Biochemist: The target is the L-amino acid N-acyltransferase YncA from Bacteroidota.

Target sequence: MSEIINSEIINASAADIVTIQDIAEKTWWPTYSPILTDVQIRYMLDAIYSTETLLNVIQGGSQHFILIKDEAGVQGFASYGPRPDERNVYKLHKIYVLPDNHGKGYGAQLVAEVKRRLKMQGIHTLDLNVNRHNKAREFYEKMGFTVIQEEDVPIGPYWMNDYVMRLTF

Starting minibinder sequence: MKSELENKILSIRKKILQKILRFLFEKKKELEKKGDDGKAKKIQEKIKKISKKLQKIYEKLFAGSH

Folding the sequences together gives this model.
Amino acid sequence: MSEIINSEIINASAADIVTIQDIAEKTWWPTYSPILTDVQIRYMLDAIYSTETLLNVIQGGSQHFILIKDEAGVQGFASYGPRPDERNVYKLHKIYVLPDNHGKGYGAQLVAEVKRRLKMQGIHTLDLNVNRHNKAREFYEKMGFTVIQEEDVPIGPYWMNDYVMRLTF
Amino acid sequence: MKSELENKILSIRKKILQKILRFLFEKKKELEKKGDDGKAKKIQEKIKKISKKLQKIYEKLFAGSH
């Protein structure tokens, strides 16, 4: 029996950086602790979610951030932007939902909103990277994403060992 | 338009560096298996140098991804 959940998706701006950082902090540890060392998680959070980095991608326009919120506040976020190395392909750079909200469909709502916006632009291909040991791969497969390659991404002295997954819609 | 060409060049360089890194990782593994730790350490320094170049390309193409 499904429950009706009142949620909405809004655009984020630089004013939301602290909220995005808080959600990343609370989601990365349970997500990556089974996969990565604590030192690597701390380093990557500091590098990827620094105020400087987030400000650059938001104000530079390479990533468009959206937030999902309900009566309790902002519960998750996603960011997407064009792949600069492949025409007519966009990338879902980030998607994170606070753990207490898993099972409410917020992740799927975020992906659906990105797809809706991309369709309006005439874009029909969405890529993402997911760590090869991250269980979230199953979530993306259910949504129709398929693995198209492996990619090891260097971040400082560390590596994120990913699949690249693609959805055509 | 100039940005689009720059991105294509960066993408090509990314692929080249990835292939070089794959080769260097395999070479390091082979040297470690033979017990040649001195040469393995030299290969590791090359890996570190190339990895930094690849990281800069990722920052330009996919800044703040993940």

Structural biologist: Every structure and every effect on binding discussed here comes from computation rather than measurement.

Biochemist: How is predicted binding affected by the binder substitutions S51D, L54F and A63L? In helix 2, S51 rests on target W159 and L54 on target P154. In the C-terminal tail, the A63 backbone hydrogen-bonds to target Q63.

Structural biologist: Very negatively, the prediction says. No reliable bound arrangement emerges, so I can't single out a cause. The starting design remains our template.

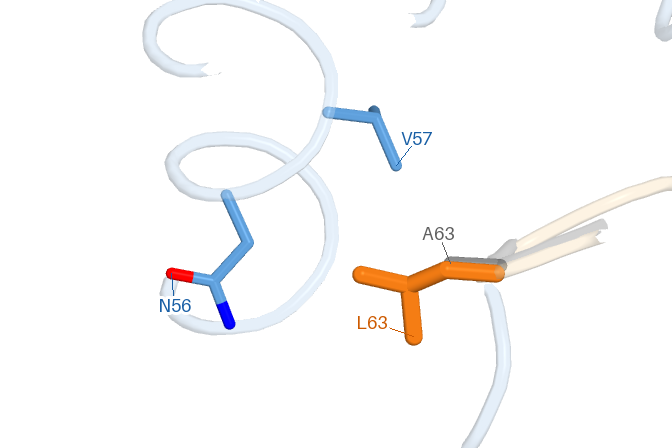
A63L near target N56 and V57, with the old side chain gray, the new one orange and target residues blue. The close-ups each come from a single predicted structure, whose polar contacts are dashed; the text goes by what most predictions agree on, which may be fewer bonds.

Biochemist: Do L54R and F62Y make a better or a worse binder in the model? L54 touches target P154, and F62, in the tail, lies against target P84, D85 and K91.

Structural biologist: A far worse one, as modelled. The variant can't be placed with confidence, leaving no contacts to explain the loss. We keep neither substitution.

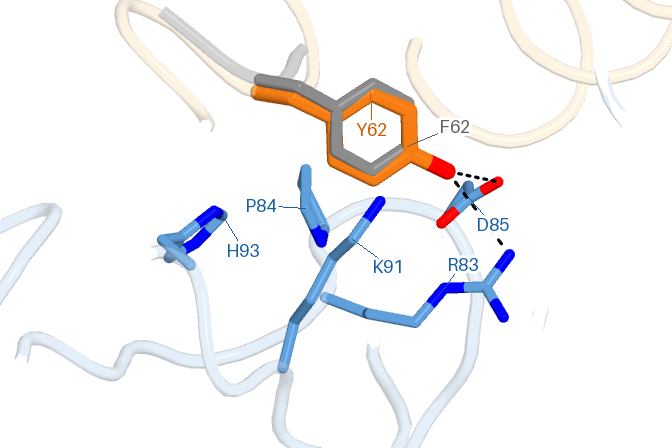
F62Y with target R83, P84, D85, K91 and H93.

Biochemist: Are S11N and S65N expected to let the binder engage more strongly? S11 in helix 1 grazes target D85, while S65 in the tail touches and hydrogen-bonds to target H93.

Structural biologist: No, it is predicted to engage much less strongly, with no dependable pose. Either asparagine could be responsible, and both are dropped.

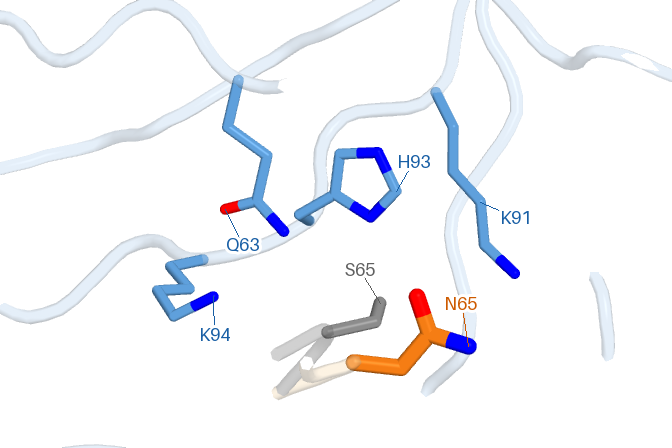
S65N with target Q63, K91, H93 and K94.

Biochemist: After N7T and Q55A, is it predicted to bind more or less avidly? N7 in helix 1 meets target P84. Q55 in helix 2 lies on target P154 and I155 and hydrogen-bonds to the G156 backbone.

Structural biologist: Apparently neither; computed binding looks unchanged. T7 still meets target P84, while A55 retains only target P154. The glutamine's hydrogen bond seems dispensable in this pairing. The template stays.

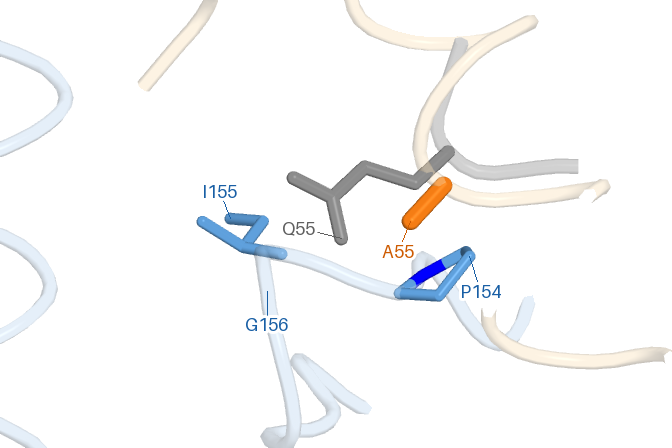
Q55A with target P154, I155 and G156.

Biochemist: What do S11K and Q55N do to modelled recognition? They replace the serine brushing target D85 and the glutamine reaching target G156.

Structural biologist: Predicted recognition suffers badly, and no convincing complex forms. Lysine adds charge and asparagine shortens the reach, but their effects can't be separated. Neither goes forward.

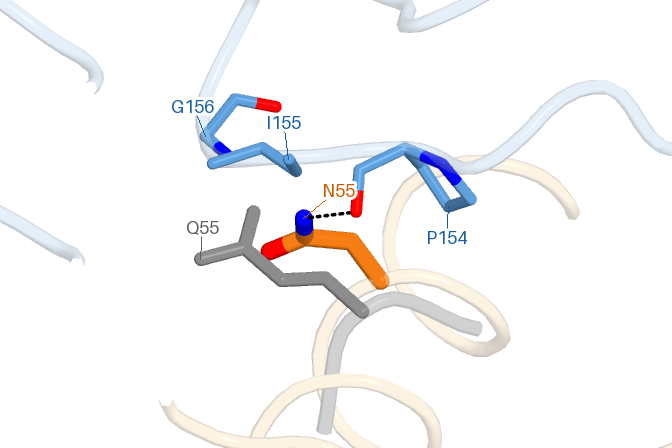
Q55N with target P154, I155 and G156.

Biochemist: How is computed binding affected by S51D, F62Y and H66N? S51 touches target W159, and F62 the patch around target P84. The terminal H66 nestles against target W28, V153 and M160 and hydrogen-bonds to target D162, while its backbone bonds to target Y49, H93 and K94.

Structural biologist: Very negatively in the model, which finds no trustworthy pose. S51D and F62Y each appear in an earlier poor variant, so I can't pin this on H66N. The template is unchanged.

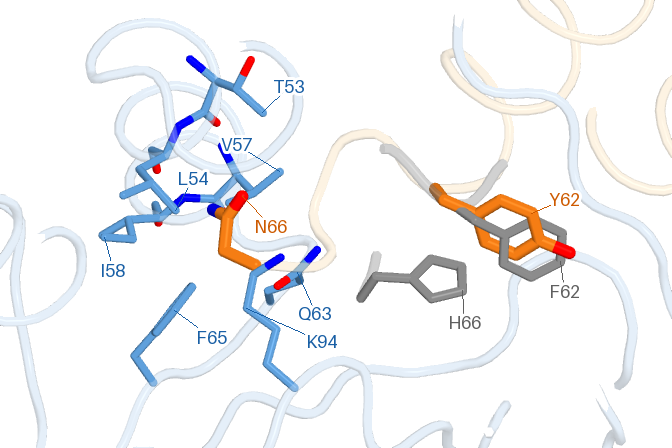
H66N and F62Y, with the variant laid onto the earlier design's pose, near target T53, V57, Q63 and K94.

Biochemist: Is H66E alone predicted to make a better or a worse binder? It puts an acid where histidine bonds to target D162.

Structural biologist: Neither; predicted binding stays comparable. E66 keeps the backbone bonds and touches target W28, I48 and M160, though it sits near the like charge of target D162. The preserved backbone grip, with new contacts elsewhere, may offset that repulsion. The template keeps histidine.

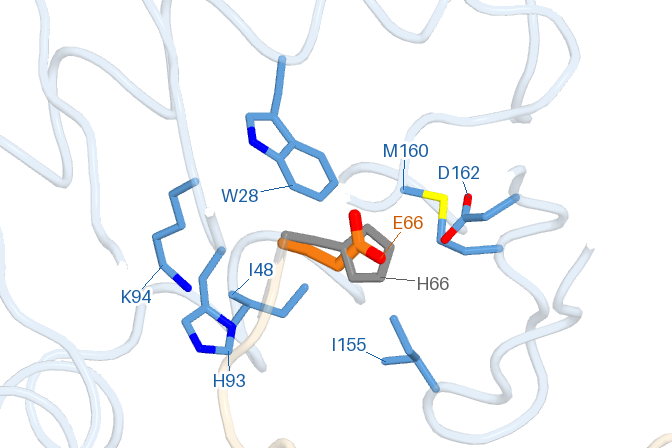
H66E with target W28, I48, H93, K94, M160 and D162.

Biochemist: Will Q18N let the modelled binder engage more strongly? Q18, in helix 1, only skims target E151.

Structural biologist: Yes, more strongly, by prediction. N18 settles against target E151 and hydrogen-bonds to the backbone of target D152. The shorter amide probably suits the distance to that strand. Elsewhere, binder S11 gains a hydrogen bond to target D85 as binder K14 loses its salt bridge there. This variant becomes the template.

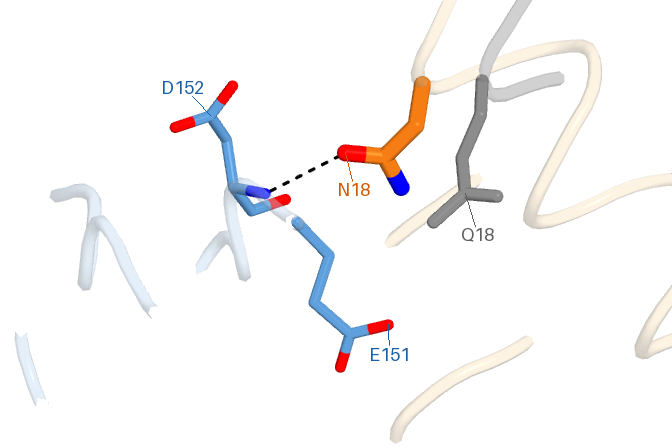
Q18N with target E151 and D152.

Biochemist: After R22L, is it expected to bind more or less avidly? R22 in helix 1 forms salt bridges with target E150 and D152, but lies near the positive target R132.

Structural biologist: Far less avidly, the calculation suggests, with no credible pose. Losing the salt bridges may matter in this particular template, though no modelled contacts confirm that. The substitution isn't taken up here.

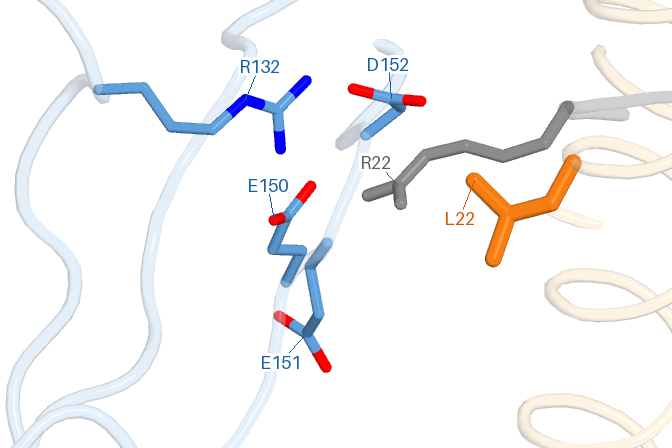
R22L with target R132, E150, E151 and D152.

Biochemist: What does Q55M do to computed recognition? Q55 now touches target P154 and bonds to the backbone of target G156.

Structural biologist: Recognition is predicted to suffer. M55 touches both residues but loses the hydrogen bond. Since alanine is tolerated alongside N7T, the trouble may be a long nonpolar side chain beside polar backbone, more than the missing bond. Q55 stays.

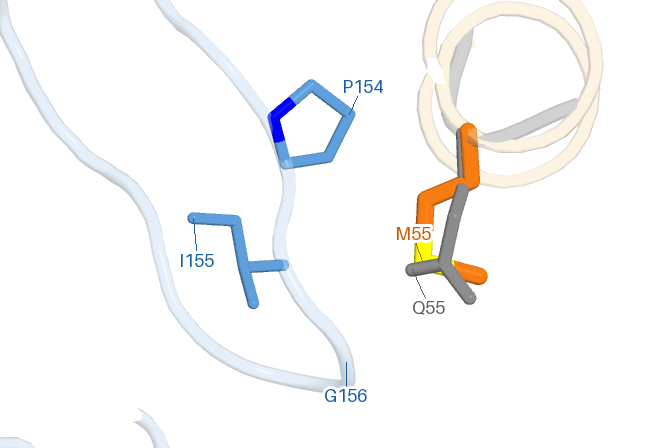
Q55M with target P154, I155 and G156.

Biochemist: How is predicted binding affected by S65Q, at the serine that hydrogen-bonds to target H93?

Structural biologist: It isn't, really, as computed. Q65 still leans on target H93 but bonds to target K91 instead, perhaps an even trade. The template doesn't change.

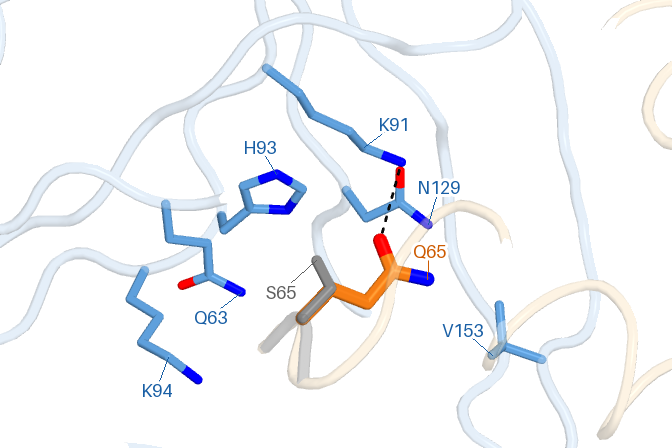
S65Q with target Q63, K91, H93 and N129.

Biochemist: Are L21V and L54Y expected to make a better or a worse binder? L21 in helix 1 touches target W159, and L54 touches target P154.

Structural biologist: A better binder, the model says. V21 keeps its contact. Y54 spreads over target D152, P154 and W159 and hydrogen-bonds to the D152 backbone, while binder N18 gains a bond to the backbone of target E150. A ring with a polar tip plausibly suits this mix of nonpolar surface and exposed backbone, although valine may contribute. Both enter the template.

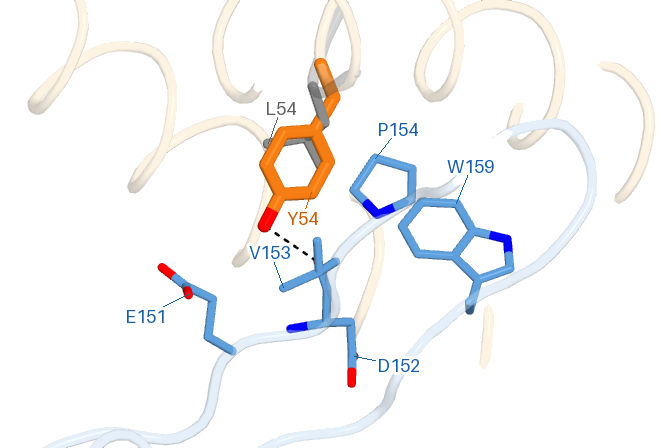
L54Y with target D152, V153, P154 and W159.

Biochemist: Will A63P and S65D let it engage more strongly in the prediction? A63 bonds through its backbone to target Q63, and S65 bonds to target H93.

Structural biologist: Yes, stronger engagement is expected. P63 keeps the backbone bond and adds contact with target V57. D65 keeps the bond to target H93 and forms a salt bridge with target K91. Proline may steady the tail while aspartate supplies a matching charge, but their shares are unknown. Both carry forward.

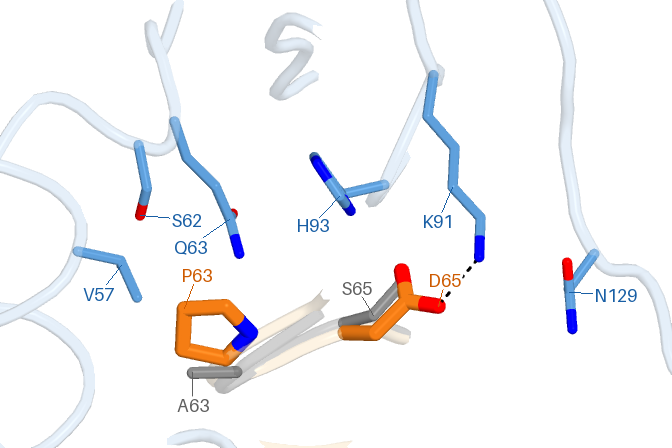
S65D and A63P with target V57, Q63, K91 and H93.

Biochemist: After L17F, R22L and S51G, is it computed to bind more or less avidly? L17 in helix 1 has no lasting target contact, R22 pairs with target E150 and D152 near R132, and S51 touches target W159.

Structural biologist: More avidly, it seems from the prediction. F17 still makes no consistent contact, L22 rests on target E150, and G51 just brushes target P154 and W159. Leucine removes both the salt bridges and the repulsion from target R132. Yet R22L alone does very badly in an earlier template, so its effect appears to depend on the surrounding sequence, in a way the contacts don't explain. All three join the template.

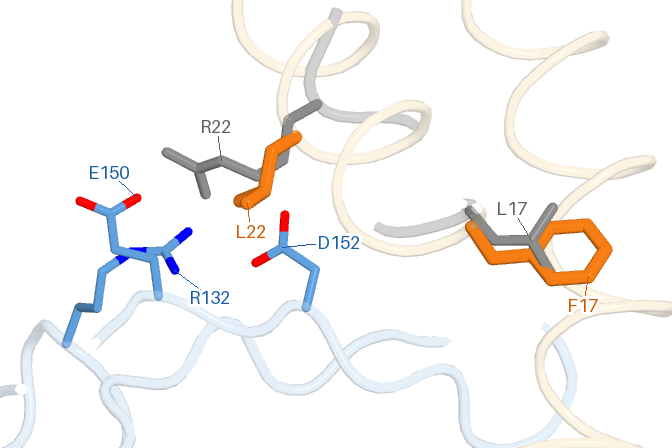
R22L and L17F with target R132, E150 and D152.

Biochemist: What are L22D and P63R predicted to do to recognition? L22 touches target E150, while P63 touches target V57 and bonds to target Q63.

Structural biologist: Modelled recognition suffers severely, and the binder has no reliable placement. Aspartate might be repelled by target E150 and D152, or arginine might fit poorly beside target V57. Both are discarded.

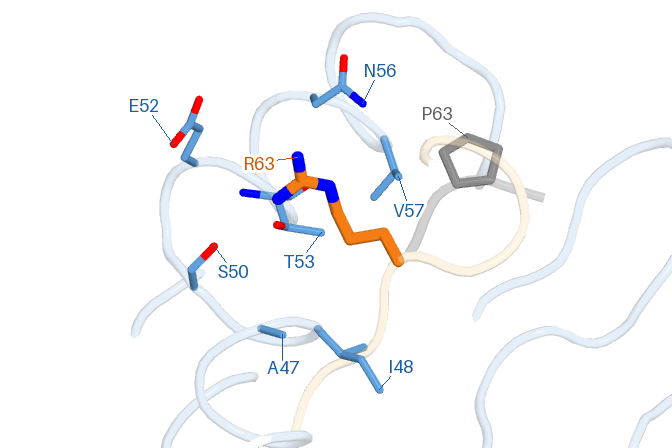
P63R, with the variant laid onto the earlier design's pose, near target I48, E52, T53, N56 and V57.

Biochemist: How is modelled binding affected by V21L, G51S and P63A, which restore starting residues? V21 touches target W159, G51 grazes target P154 and W159, and P63 sits on target V57.

Structural biologist: Very negatively, by prediction, with no convincing complex. All three restored residues are tolerated in earlier designs, which again suggests that positions depend on each other. The template holds.

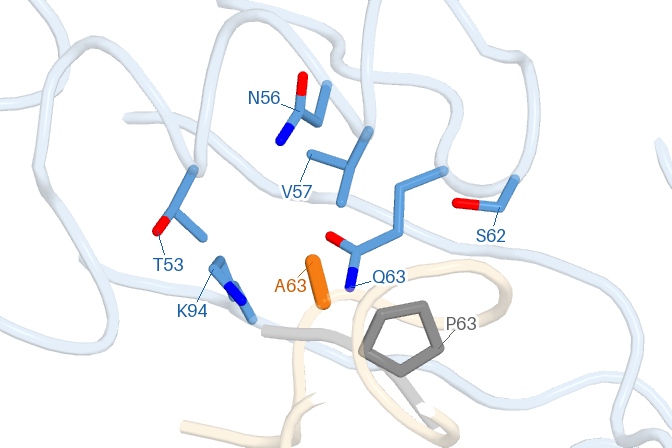
P63A with target T53, N56, V57 and Q63.

Biochemist: Do L22Y and Y54L make a better or a worse binder, by prediction? L22 touches target E150. Y54 covers target D152, P154 and W159 and bonds to the D152 backbone.

Structural biologist: A worse one, as computed. Y22 hardly reaches target E150 and D152. L54 keeps target P154 and W159 but loses the backbone bond, and binder N18 loses its bond to target E150. A looser hold on that strand is the likely cost. We keep neither.

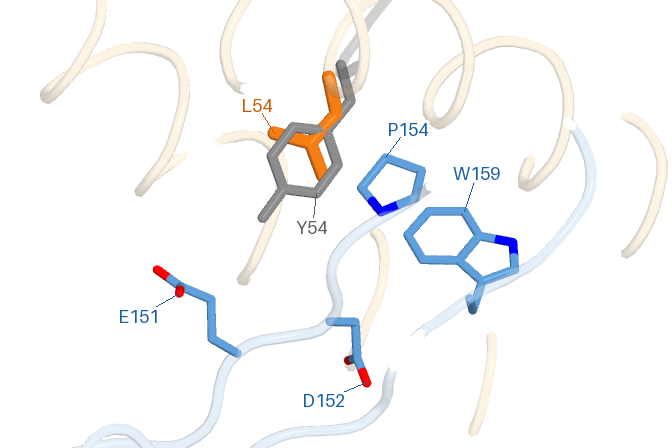
Y54L with target E151, D152, P154 and W159.

Biochemist: Is Y54K expected to let it engage more strongly? It replaces the ring lying across target D152, P154 and W159 with a flexible, charged chain.

Structural biologist: No, less strongly in the prediction. K54 keeps the backbone bond to target D152, touches target P154 and gains a salt bridge with target E151, but no longer lies against target D152 or W159. Polar bonds apparently can't replace the ring's broad contact. Y54 stays.

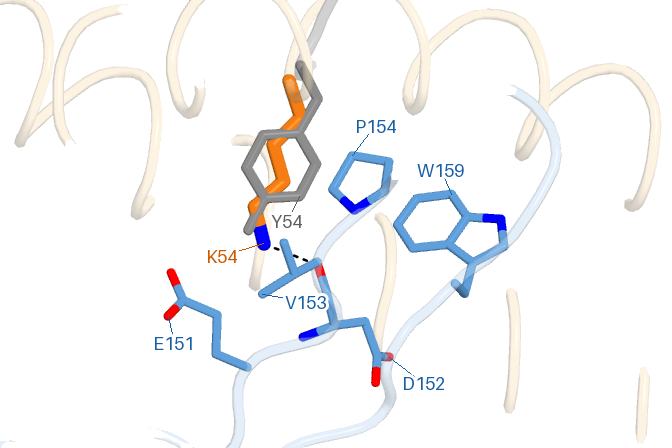
Y54K with target E151, D152, V153, P154 and W159.

Biochemist: After Y54L alone, is it predicted to bind more or less avidly? This is the same tyrosine, on target P154 and W159 and bonded to target D152.

Structural biologist: Less avidly, the model suggests. L54 retains the nonpolar contacts without the bond. Binder N18 also loses its bond to target E150, and binder Y58 its bond to target K91. So Y54L is costly even without L22Y. Taken with lysine, this implies that tyrosine helps by combining packing with hydrogen bonding. It remains in the template.

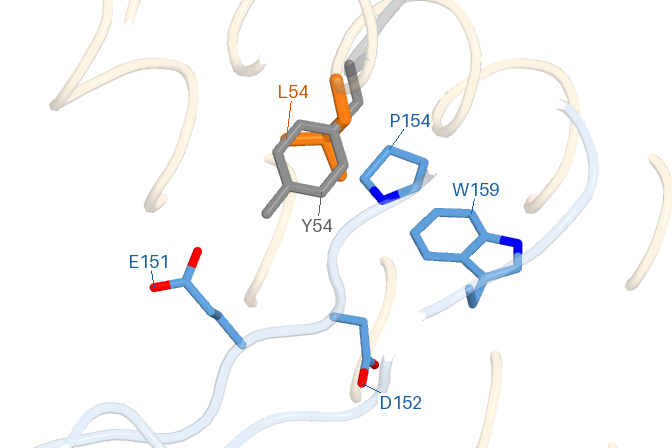
Y54L with target E151, D152, P154 and W159.

Biochemist: Which design comes out best overall?

Structural biologist: The template carrying L17F, Q18N, L21V, R22L, S51G, L54Y, A63P and S65D, which is predicted to bind far better than the starting design, with a confidently modelled interface.

Final sequence: MKSELENKILSIRKKIFNKIVLFLFEKKKELEKKGDDGKAKKIQEKIKKIGKKYQKIYEKLFPGDH

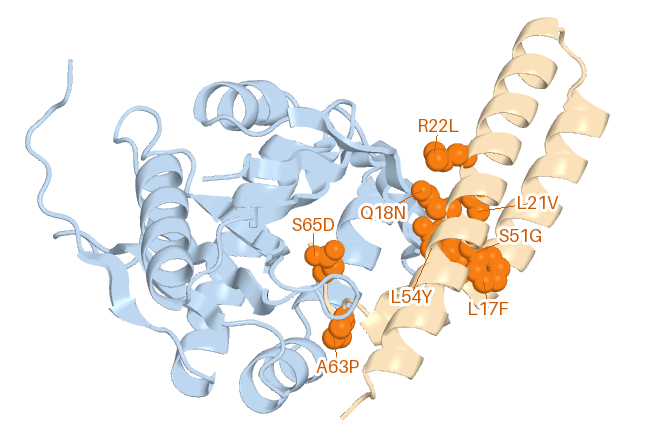
The whole final complex, with the target pale blue, the binder pale orange and side chains that differ from the start as orange spheres.

Biochemist: What does this target want from a binder?

Structural biologist: The predictions favor hydrogen bonds to the target's backbone at E150 and D152, together with nonpolar cover over its P154 and W159. On the binder, the clearest evidence supports a short amide at 18 and tyrosine at 54. Binder V21, F25 and I47 add contact with target W159, while Q55 reaches the backbone of target G156. Earlier in helix 1, binder S11 bonds to target D85 and K14 pairs with target E151.

In the tail, they favor a backbone that bonds to target Q63, Y49, H93 and K94. Proline at 63, against target V57, and aspartate at 65, beside target K91, help as a pair. Position 66 accepts histidine or glutamate against target W28 and M160.

Biochemist: And what should a designer avoid?

Structural biologist: The predictions disfavor leucine or lysine in place of binder Y54, and methionine at 55. Variants containing S51D, F62Y, L22D, or leucine or arginine at 63 fare very poorly, though none of those substitutions is isolated. Leucine at 22 is favored only in company, arriving with F17 and G51 in an already improved template, so its effect shouldn't be assumed to transfer to another sequence.